# Editing a nanobody against EngB

The target is the probable GTP-binding protein EngB from Alphaproteobacteria.

Target sequence: MKTFSFRTSEDSISFKDYSELKKYGLPEICFTGRSNVGKSSLINAITNRKSLASTSNKPGHTRKIFFYNISRKFMLVDLPGYGYAQVSKRKIEEISQLVFLYLTKRTYLKKVYILIDSRHGFKESDINFLEFIKSNNITYQIVFTKTDKVSHKEREKLIQGIQFHKLIKNNNPFFTSSKTKLGIKDIKKQIINILSENG

Starting nanobody, numbered sequentially along the chain: QVQLVESGGGLVQPGGRLRLSCAASGFIFYRRKMQWYRQSPGTERELVAAISNNGRYTDYGDSVKGRFTISRDNAKTTVYLEMNSLKPEDTATYYCSAVNFNTQYWGRGTQVTVSS

Structure prediction before any mutation:
């Protein structure tokens, strides 16, 4: 497959409910993680935009799934995260339902990038989410974000933690920084490879 | 209203068997991981067993591996804990829990007492 631009100027399309999702006919590549993991900054770095997902940190914004058409080659999917603070239990259940249905029923979905803040490592909610992903045979990639904020020794600890965790053993994570652009090309290359396999 | 109602506890002799049940209502059962926890007076709750939403994966606390079996029936919205080769140290209140990646619900518990 020839390379294409990951840059997009198109407006996002958003939904609150799984039943409202449309069939775009393109492969879908999804990004998710705990609140404040740096998801919008990573998406902006991948798509070379200043503010594509700039409002995703606000509580009301995190209740929706956003779709971005990337050069008519795939849909970049900004999925609501987990581990929320300051959100009612009712709203958390609505978000959880949207996330559950998208990840388990959406046939266009090709891979889920699960973002982990390098400074905090895996939290219990990350482990619960990874158990869900593994139990449902969902294809995923672990991405450590904000890697510019941790030492080499801390990075080695993150790698060791993966190797000894039975849920995620043999996983080769990406280390990324939206600030320094570390790992952004690796994510783009993996996405291009995924799209080549789908034709 | 969310409800998790445990049953099947009681008094049993060492080496005995019990089967706990947890009937669930008020939420979408097949979307949640189910867990059993236990707690003795003066201790923190400890994980006993967990089973994924679709039943494919189970996990057990080290002290109960090989003796306890967790299972679920999504049609009956019920999770079970089969406890074999019971020991006095298994004496505790056993709690059912329903978990997704955002929230956790708890039952009221059922008492298991293992005593000669």
């Amino acid at each position: 497959m020839k390379t294409f631009s990951f840059r997009t100027s198109e407006d996002s399309i958003s939904f609150k409910d799984y039943s409202e999702l449309k069939k775009y006919g393109l492969p879908e590549i999804c990004f998710t993680g705990r609140s404040n993991v740096g998801k919008s900054s990573l998406i902006n770095a991948i798509t070379n935009r200043k503010s594509l997902a700039s409002t995703s940190n606000k509580p009301g914004h995190t209740r929706k799934i956003f779709f971005y058409n990337i050069s008519r080659k795939f849909m970049l999917v900004d999925l609501p995260g987990y581990g929320y603070a300051q959100v009612s239990k009712r709203k958390i259940e609505e978000i959880s339902q949207l996330v559950f249905l998208y990840l388990t029923k959406r046939t266009y979905l090709k891979k889920v990038y699960i973002l982990i803040d390098s400074r905090h490592g895996f939290k219990e909610s990350d482990i619960n989410f990874l158990e869900f992903i593994k139990s449902n045979n969902i294809t995923y990639q672990i991405v450590f974000t904000k890697t510019d904020k941790v030492s080499h020794k801390e990075r080695e600890k993150l790698i060791q933690g993966i190797q000894f965790h039975k849920l995620i053993k043999n996983n080769n994570p990406f280390f990324t920084s939206s600030k320094t652009k570390l790992g952004i090309k690796d994510i783009k290359k993996q996405i291009i490879n995924i799209l080549s396999e789908n034709g | 209203q969310v409800q998790l109602v445990e049953s099947g506890g009681g008094l049993v002799q060492p080496g005995g068997r019990l089967r706990l049940s947890c009937a669930a209502s008020g939420f979408i059962f097949y979307r949640r991981k189910m867990q059993w926890y236990r707690q003795s007076p003066g201790t923190e709750r400890e994980l006993v067993a967990a089973i994924s939403n679709n039943g494919r994966y189970t996990d057990y606390g080290d002290s109960v591996k090989g003796r306890f079996t967790i299972s679920r029936d999504n049609a009956k919205t019920t999770v079970y804990l089969e406890m074999n080769s019971l020991k006095p140290e298994d004496t505790a209140t056993y709690y059912c829990s329903a978990v997704n990646f955002n929230t956790q619900y708890w039952g009221r518990g059922t008492q298991v007492t293992v005593s000669s």

All structures and effects of edits here come from computational prediction, not measurement.

## CDR2 beside the target's Ser135

The first candidate is S52K, at a CDR2 serine that only grazes the target's Ser135. The model suggests lower affinity than for the starting design, our initial reference. It finds no reliable bound arrangement, perhaps because a long, charged lysine is hard to accommodate here.

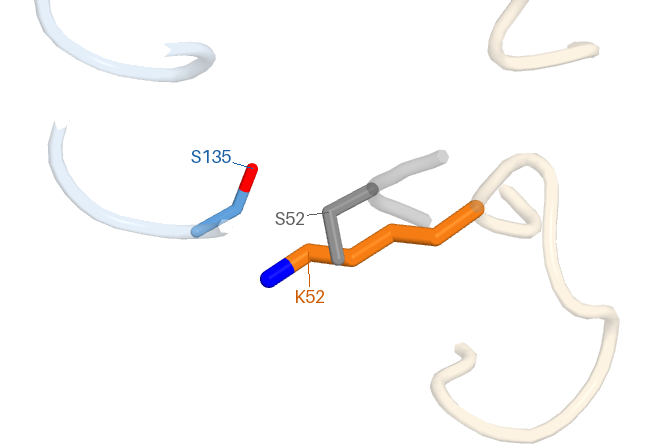
S52K beside the target's Ser135, with the old side chain gray, the new one orange and target residues blue. Each close-up shows one of several predicted models, with close polar atoms joined by dashes; a bond that most other predictions lack is treated as absent in the text.

S52D gives the same serine, with its light touch on the target's Ser135, the opposite charge. This edit is predicted to reduce affinity, and the placement is again uncertain. Since both charges lose, the position may need something small and neutral.

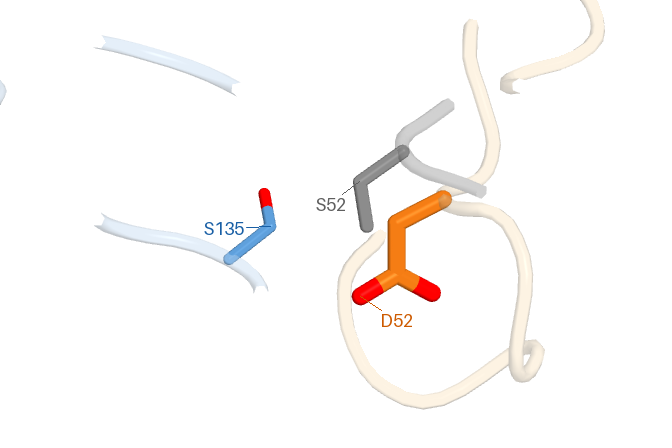
S52D with the target's Ser135.

## Side chains along the target's helices

F101I replaces a CDR3 phenylalanine nestled against the target's Tyr82, Ser96, Val99, Phe129 and Phe132. The computed effect on binding is unfavorable, with no convincing complex. Isoleucine is still hydrophobic, but probably lacks the reach and flat face to fill this aromatic pocket.

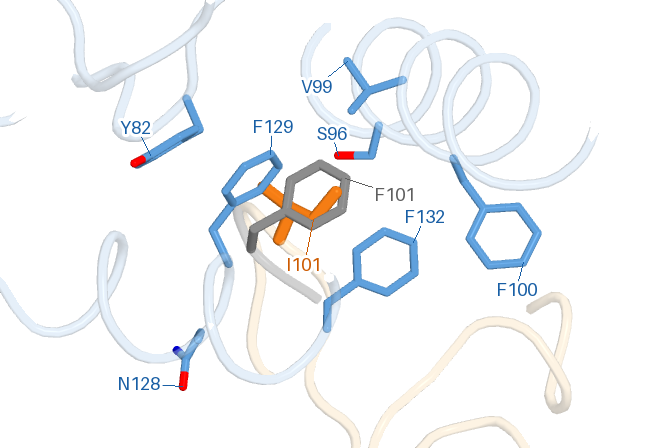
F101I among target residues including Tyr82, Val99, Phe129 and Phe132.

R31K alters a CDR1 arginine lying against the target's Gln97, Phe100 and Leu101. The binder's predicted grip loosens, and its position becomes uncertain. Positive charge alone seems insufficient: lysine stays long but lacks arginine's flat guanidinium group for packing.

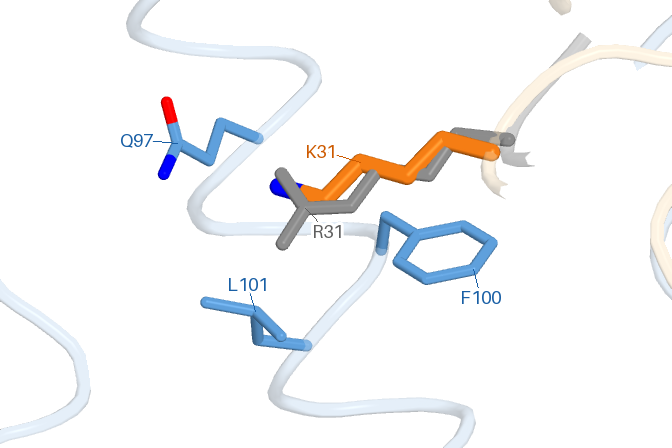
R31K with the target's Gln97, Phe100 and Leu101.

Y57H changes a CDR2 tyrosine resting on the target's Lys134 and Ser135. The model leaves affinity about where it was, so the reference stands. Histidine keeps only the Ser135 contact, suggesting that Lys134 contributes little.

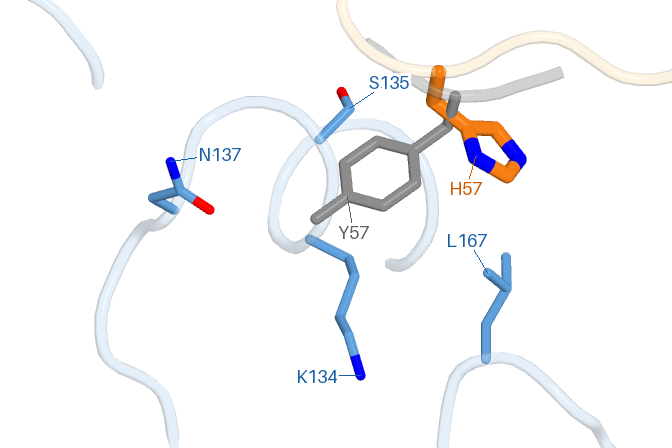
Y57H near the target's Lys134 and Ser135.

K33G removes a CDR1 lysine that hydrogen-bonds to the target's Asn128 and forms a salt bridge with its Glu131. The prediction marks this as affinity-reducing and offers no dependable pose. Glycine can make neither side-chain interaction and may also make the loop floppier.

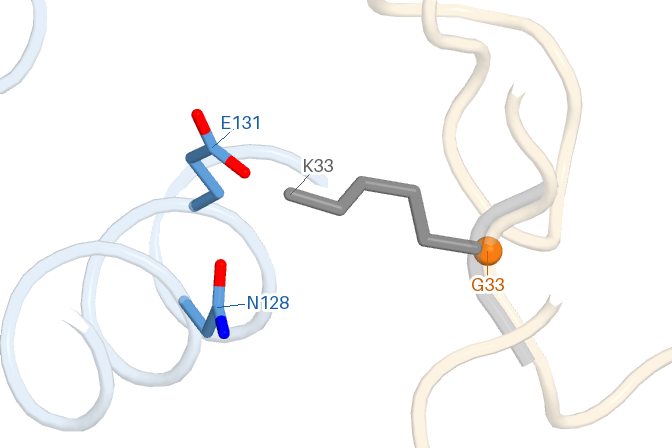
K33G laid onto the earlier design's pose, with the target's Asn128 and Glu131.

F101T returns to the phenylalanine in the target's pocket around Tyr82, Val99, Phe129 and Phe132. For predicted binding, it is unfavorable, and the model cannot settle on a complex. Small, polar threonine likely leaves much of the pocket empty.

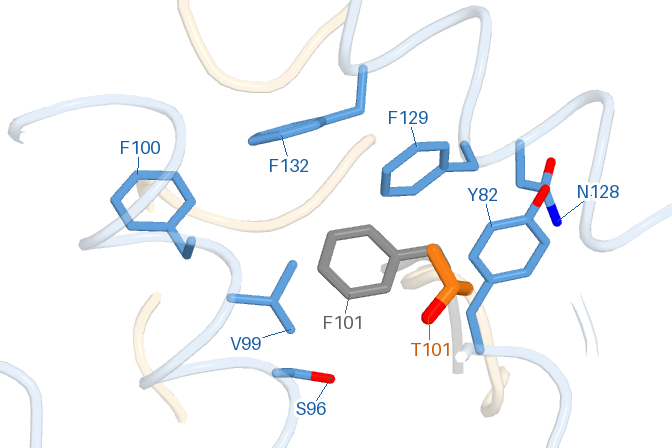
F101T with the target's Tyr82, Val99, Phe129 and Phe132.

F101W puts tryptophan in place of that same pocket-bound phenylalanine. The modelled grip tightens greatly, and this candidate becomes the reference. Trp101 keeps the old contacts and also reaches the target's Phe100. Together with the isoleucine and threonine results, this suggests that the pocket rewards a broad aromatic surface.

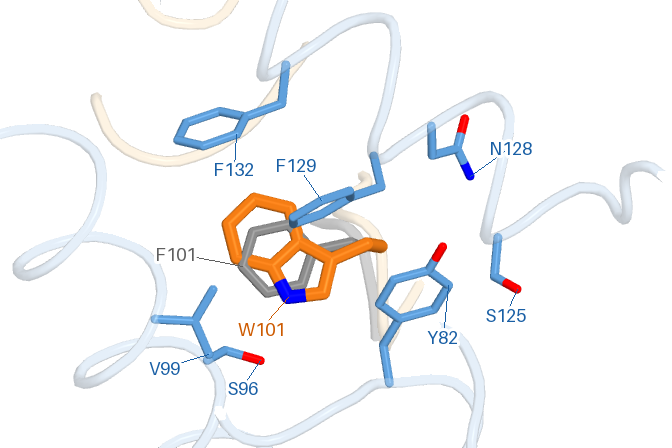
F101W among target residues including Tyr82, Ser96, Val99, Phe129 and Phe132.

## The neighbors of Trp101 and the flanking loops

The next candidate combines N53R, Y57E and N102H. In CDR2, Asn53 hydrogen-bonds to the target's Asn136 and Tyr57 rests on its Ser135. In CDR3, Asn102 packs against the target's Tyr82 and Ile92 and hydrogen-bonds to its Ser96 and Gly83 backbone. The model suggests far lower affinity, so none of these edits is kept.

Arg53 now lies on the target's Phe132, Glu57 has no stable partner, and His102 packs against the target's Tyr82, Ile92, Ile95 and Ser96 without the old hydrogen bonds. Elsewhere, the binder gains contacts at the target's Lys89 and Ser96 but loses others at Gln97, Phe100 and Ser135. The binder may have shifted, though no single edit can be blamed.

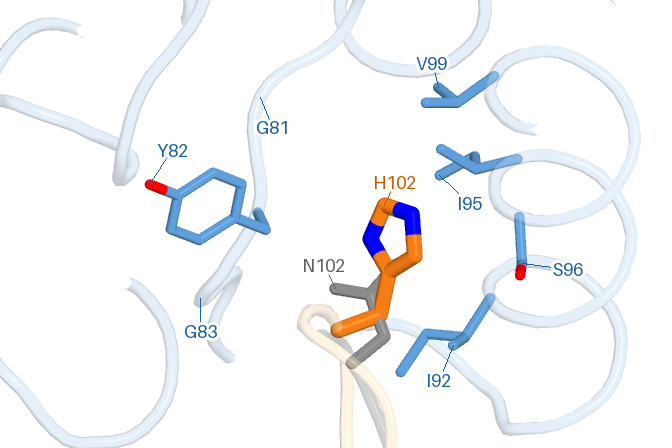
N102H with the target's Tyr82, Gly83, Ile92, Ile95 and Ser96.

T103A trims a CDR3 threonine that hydrogen-bonds to the target's Glu93. It comes out as affinity-reducing in the prediction and is dropped. Alanine merely brushes the target's Ile92, and Trp101 loses touch with the target's Ser96. The missing hydroxyl and bulk probably outweigh new contacts made by the binder's Asn53 and Asn100.

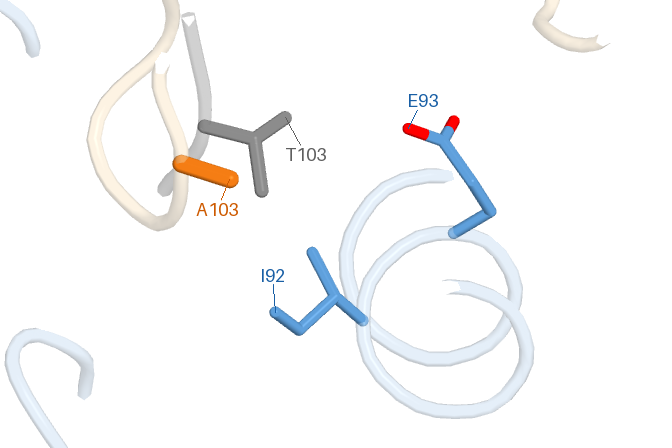
T103A beside the target's Ile92 and Glu93.

R32K, K33R and N102M arrive together. Arg32 forms a salt bridge with the target's Glu93, Lys33 engages its Asn128 and Glu131, and Asn102 has the packing and hydrogen bonds described above. The combination is favorable for predicted binding and becomes the reference.

Both salt bridges survive, with Arg33 packing against Glu131 but giving up the Asn128 bond. Met102 trades hydrogen bonds for packing on the target's Tyr82, Ile92 and Ile95, a greasy patch that plausibly suits it. The binder's Tyr105 also reaches the target's Lys89, while Thr103 loses its bond to Glu93. The credit cannot be divided among these edits.

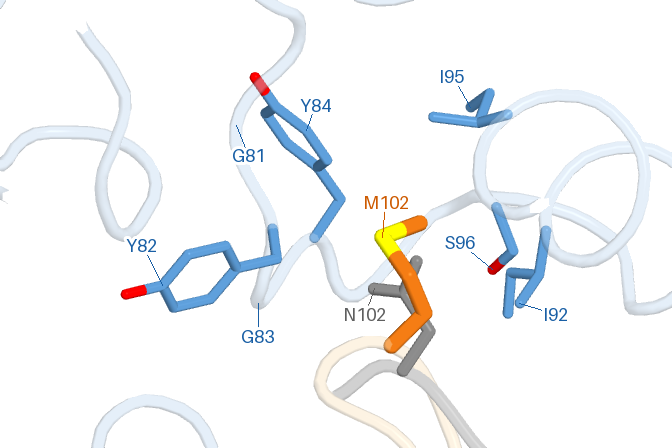
N102M with target residues including Tyr82, Ile92 and Ile95.

## CDR1 and CDR3 around the target's Ile92 and Glu93

R31T shortens the arginine that now hydrogen-bonds to the target's Gln97 and lies along its Gln97, Phe100 and Leu101. The predicted grip tightens, making this the new reference. Thr31 sits against the target's Ser96 and Phe100, while the binder's Phe27 and Ile28 come into contact with the target's Glu93, Ile28 adding a backbone hydrogen bond. A short side chain may let CDR1 settle closer, something the long lysine tried on the starting design would not offer.

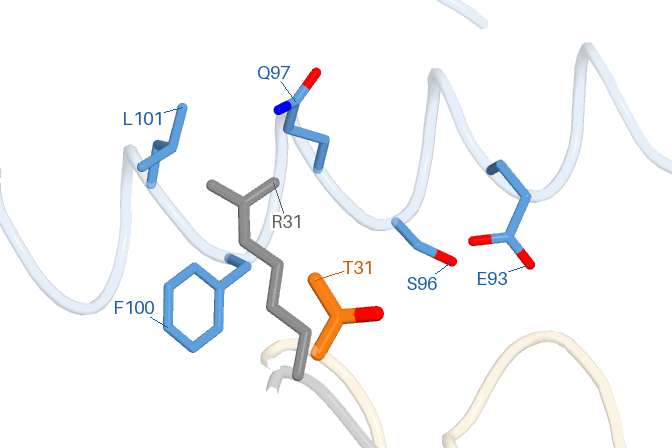
R31T with the target's Glu93, Ser96, Gln97, Phe100 and Leu101.

F27L replaces the CDR1 ring that now leans on the target's Glu93. The model puts affinity at about the same level, and Phe27 stays. Leucine hardly reaches Glu93, so this side-chain contact is probably minor.

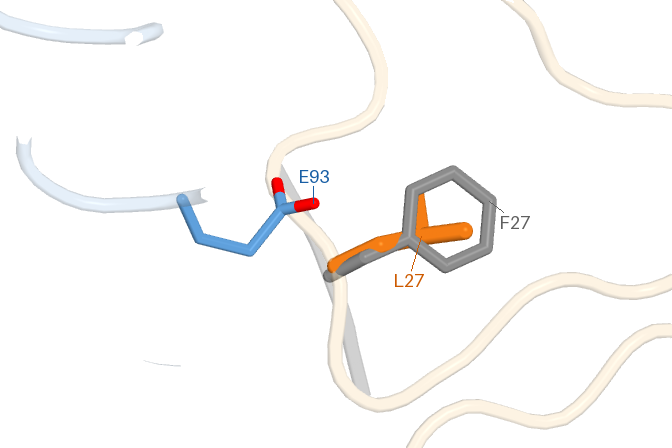
F27L beside the target's Glu93.

M102L swaps the methionine packed against the target's Tyr82, Ile92 and Ile95. The edit is predicted to be roughly affinity-neutral and is not adopted. Leucine covers that patch and adds the target's Ser96, while Trp101 loses contact with the target's Ser96 and Phe100. Either hydrophobic side chain seems to serve.

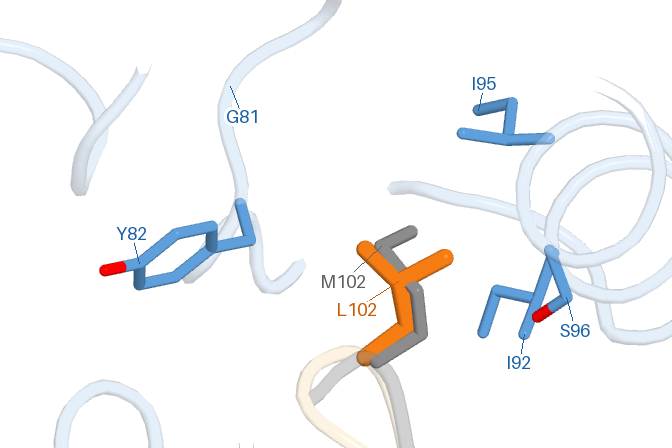
M102L with the target's Tyr82, Ile92, Ile95 and Ser96.

## Across the footprint and its rim

T31I, N53Y and T103A span the three loops. Thr31 touches the target's Ser96 and Phe100, Asn53 hydrogen-bonds to its Asn136, and Thr103 packs against its Ile92. The computed effect is unfavorable, leaving the reference unchanged.

Ile31 keeps the same partners, Ala103 only skims Ile92, and Tyr53 retains the Asn136 bond while adding packing on the target's Phe100 and Phe132. However, the binder's Asn54 loses its hydrogen bonds to the target's Ser135 backbone and Asn136. Tyrosine may crowd its neighbor, and T103A already lost on its own in an earlier reference, but this candidate does not separate the causes.

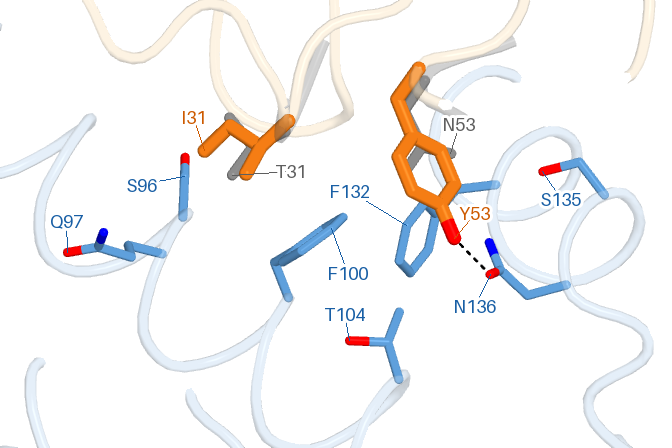
N53Y and T31I with target residues including Ser96, Phe100, Phe132 and Asn136.

Y57P puts proline in place of the tyrosine resting on the target's Ser135. The modelled grip stays much as it was, and so does the reference. Proline makes no lasting contact, the binder's Asn54 loses its bond to the target's Asn136, and the binder's Asp59 sits near the like-charged target Glu131. As with histidine, position 57 looks peripheral.

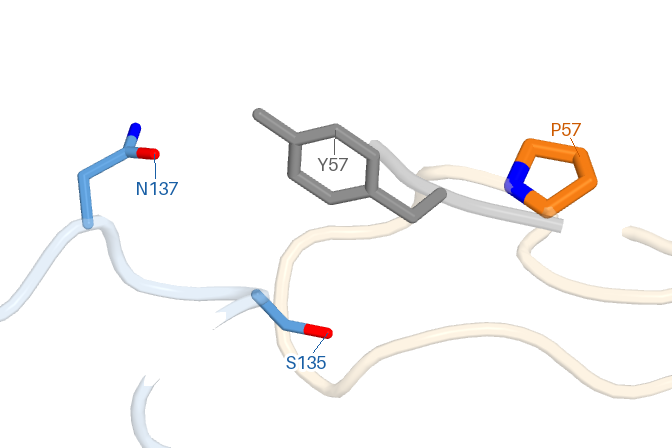
Y57P near the target's Ser135 and Asn137.

I28R changes a CDR1 isoleucine that packs against the target's Glu93 and Gln97 and bonds to Glu93 through its backbone. The model suggests essentially unchanged affinity, so Ile28 stays. Arginine keeps those contacts and adds a hydrogen bond to Gln97, while Trp101 loses contact with the target's Phe100. The new bond may do little more than replace one with water.

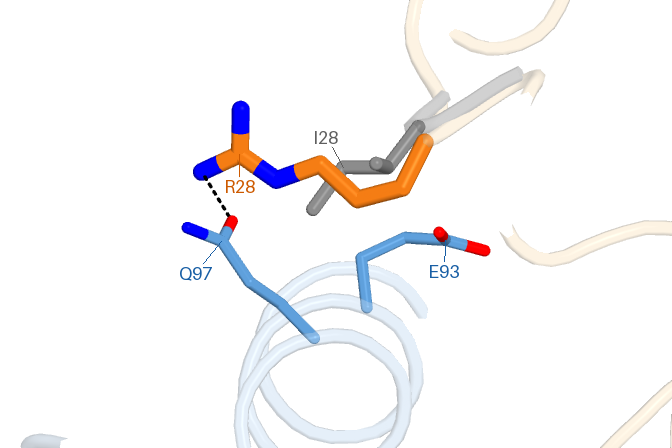
I28R with the target's Glu93 and Gln97.

## What EngB asks of a binder

The best design carries R31T, R32K, K33R, F101W and N102M. It is predicted to bind far better than the start, with a confidently modelled interface.

Final sequence: QVQLVESGGGLVQPGGRLRLSCAASGFIFYTKRMQWYRQSPGTERELVAAISNNGRYTDYGDSVKGRFTISRDNAKTTVYLEMNSLKPEDTATYYCSAVNWMTQYWGRGTQVTVSS

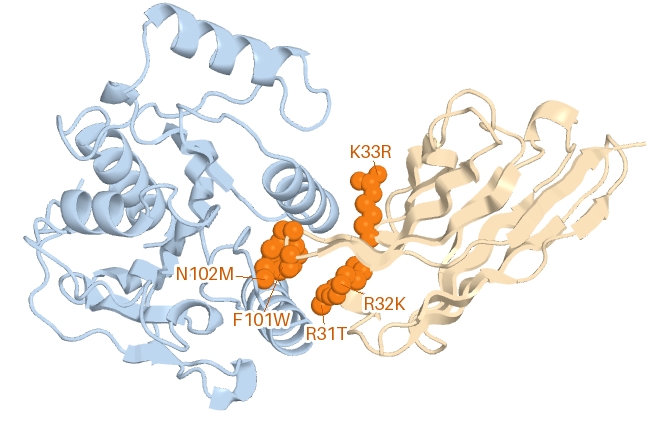
The final complex, with the target pale blue, the binder pale orange and side chains that differ from the start as orange spheres.

Above all, the predictions favor a large aromatic at binder position 101, with tryptophan filling the target's pocket of Tyr82, Val99, Phe100, Phe129 and Phe132. Next to it, methionine or leucine at 102 covers the target's Tyr82, Ile92 and Ile95, and threonine is preferred to alanine at 103.

In CDR1, the favored design has a short threonine at 31 and positive side chains at 32 and 33, paired with the target's Glu93 and Glu131. In CDR2, it keeps Ser52, along with Asn53 and Asn54 for hydrogen bonds around the target's Ser135 and Asn136. Binder positions 27, 28 and 57 tolerate the single edits tried.

The predictions argue against a smaller, nonaromatic residue at 101, either charge at 52, lysine at 31 and glycine at 33. Bulky residues at 53 are also suspect, although they appeared only alongside other edits.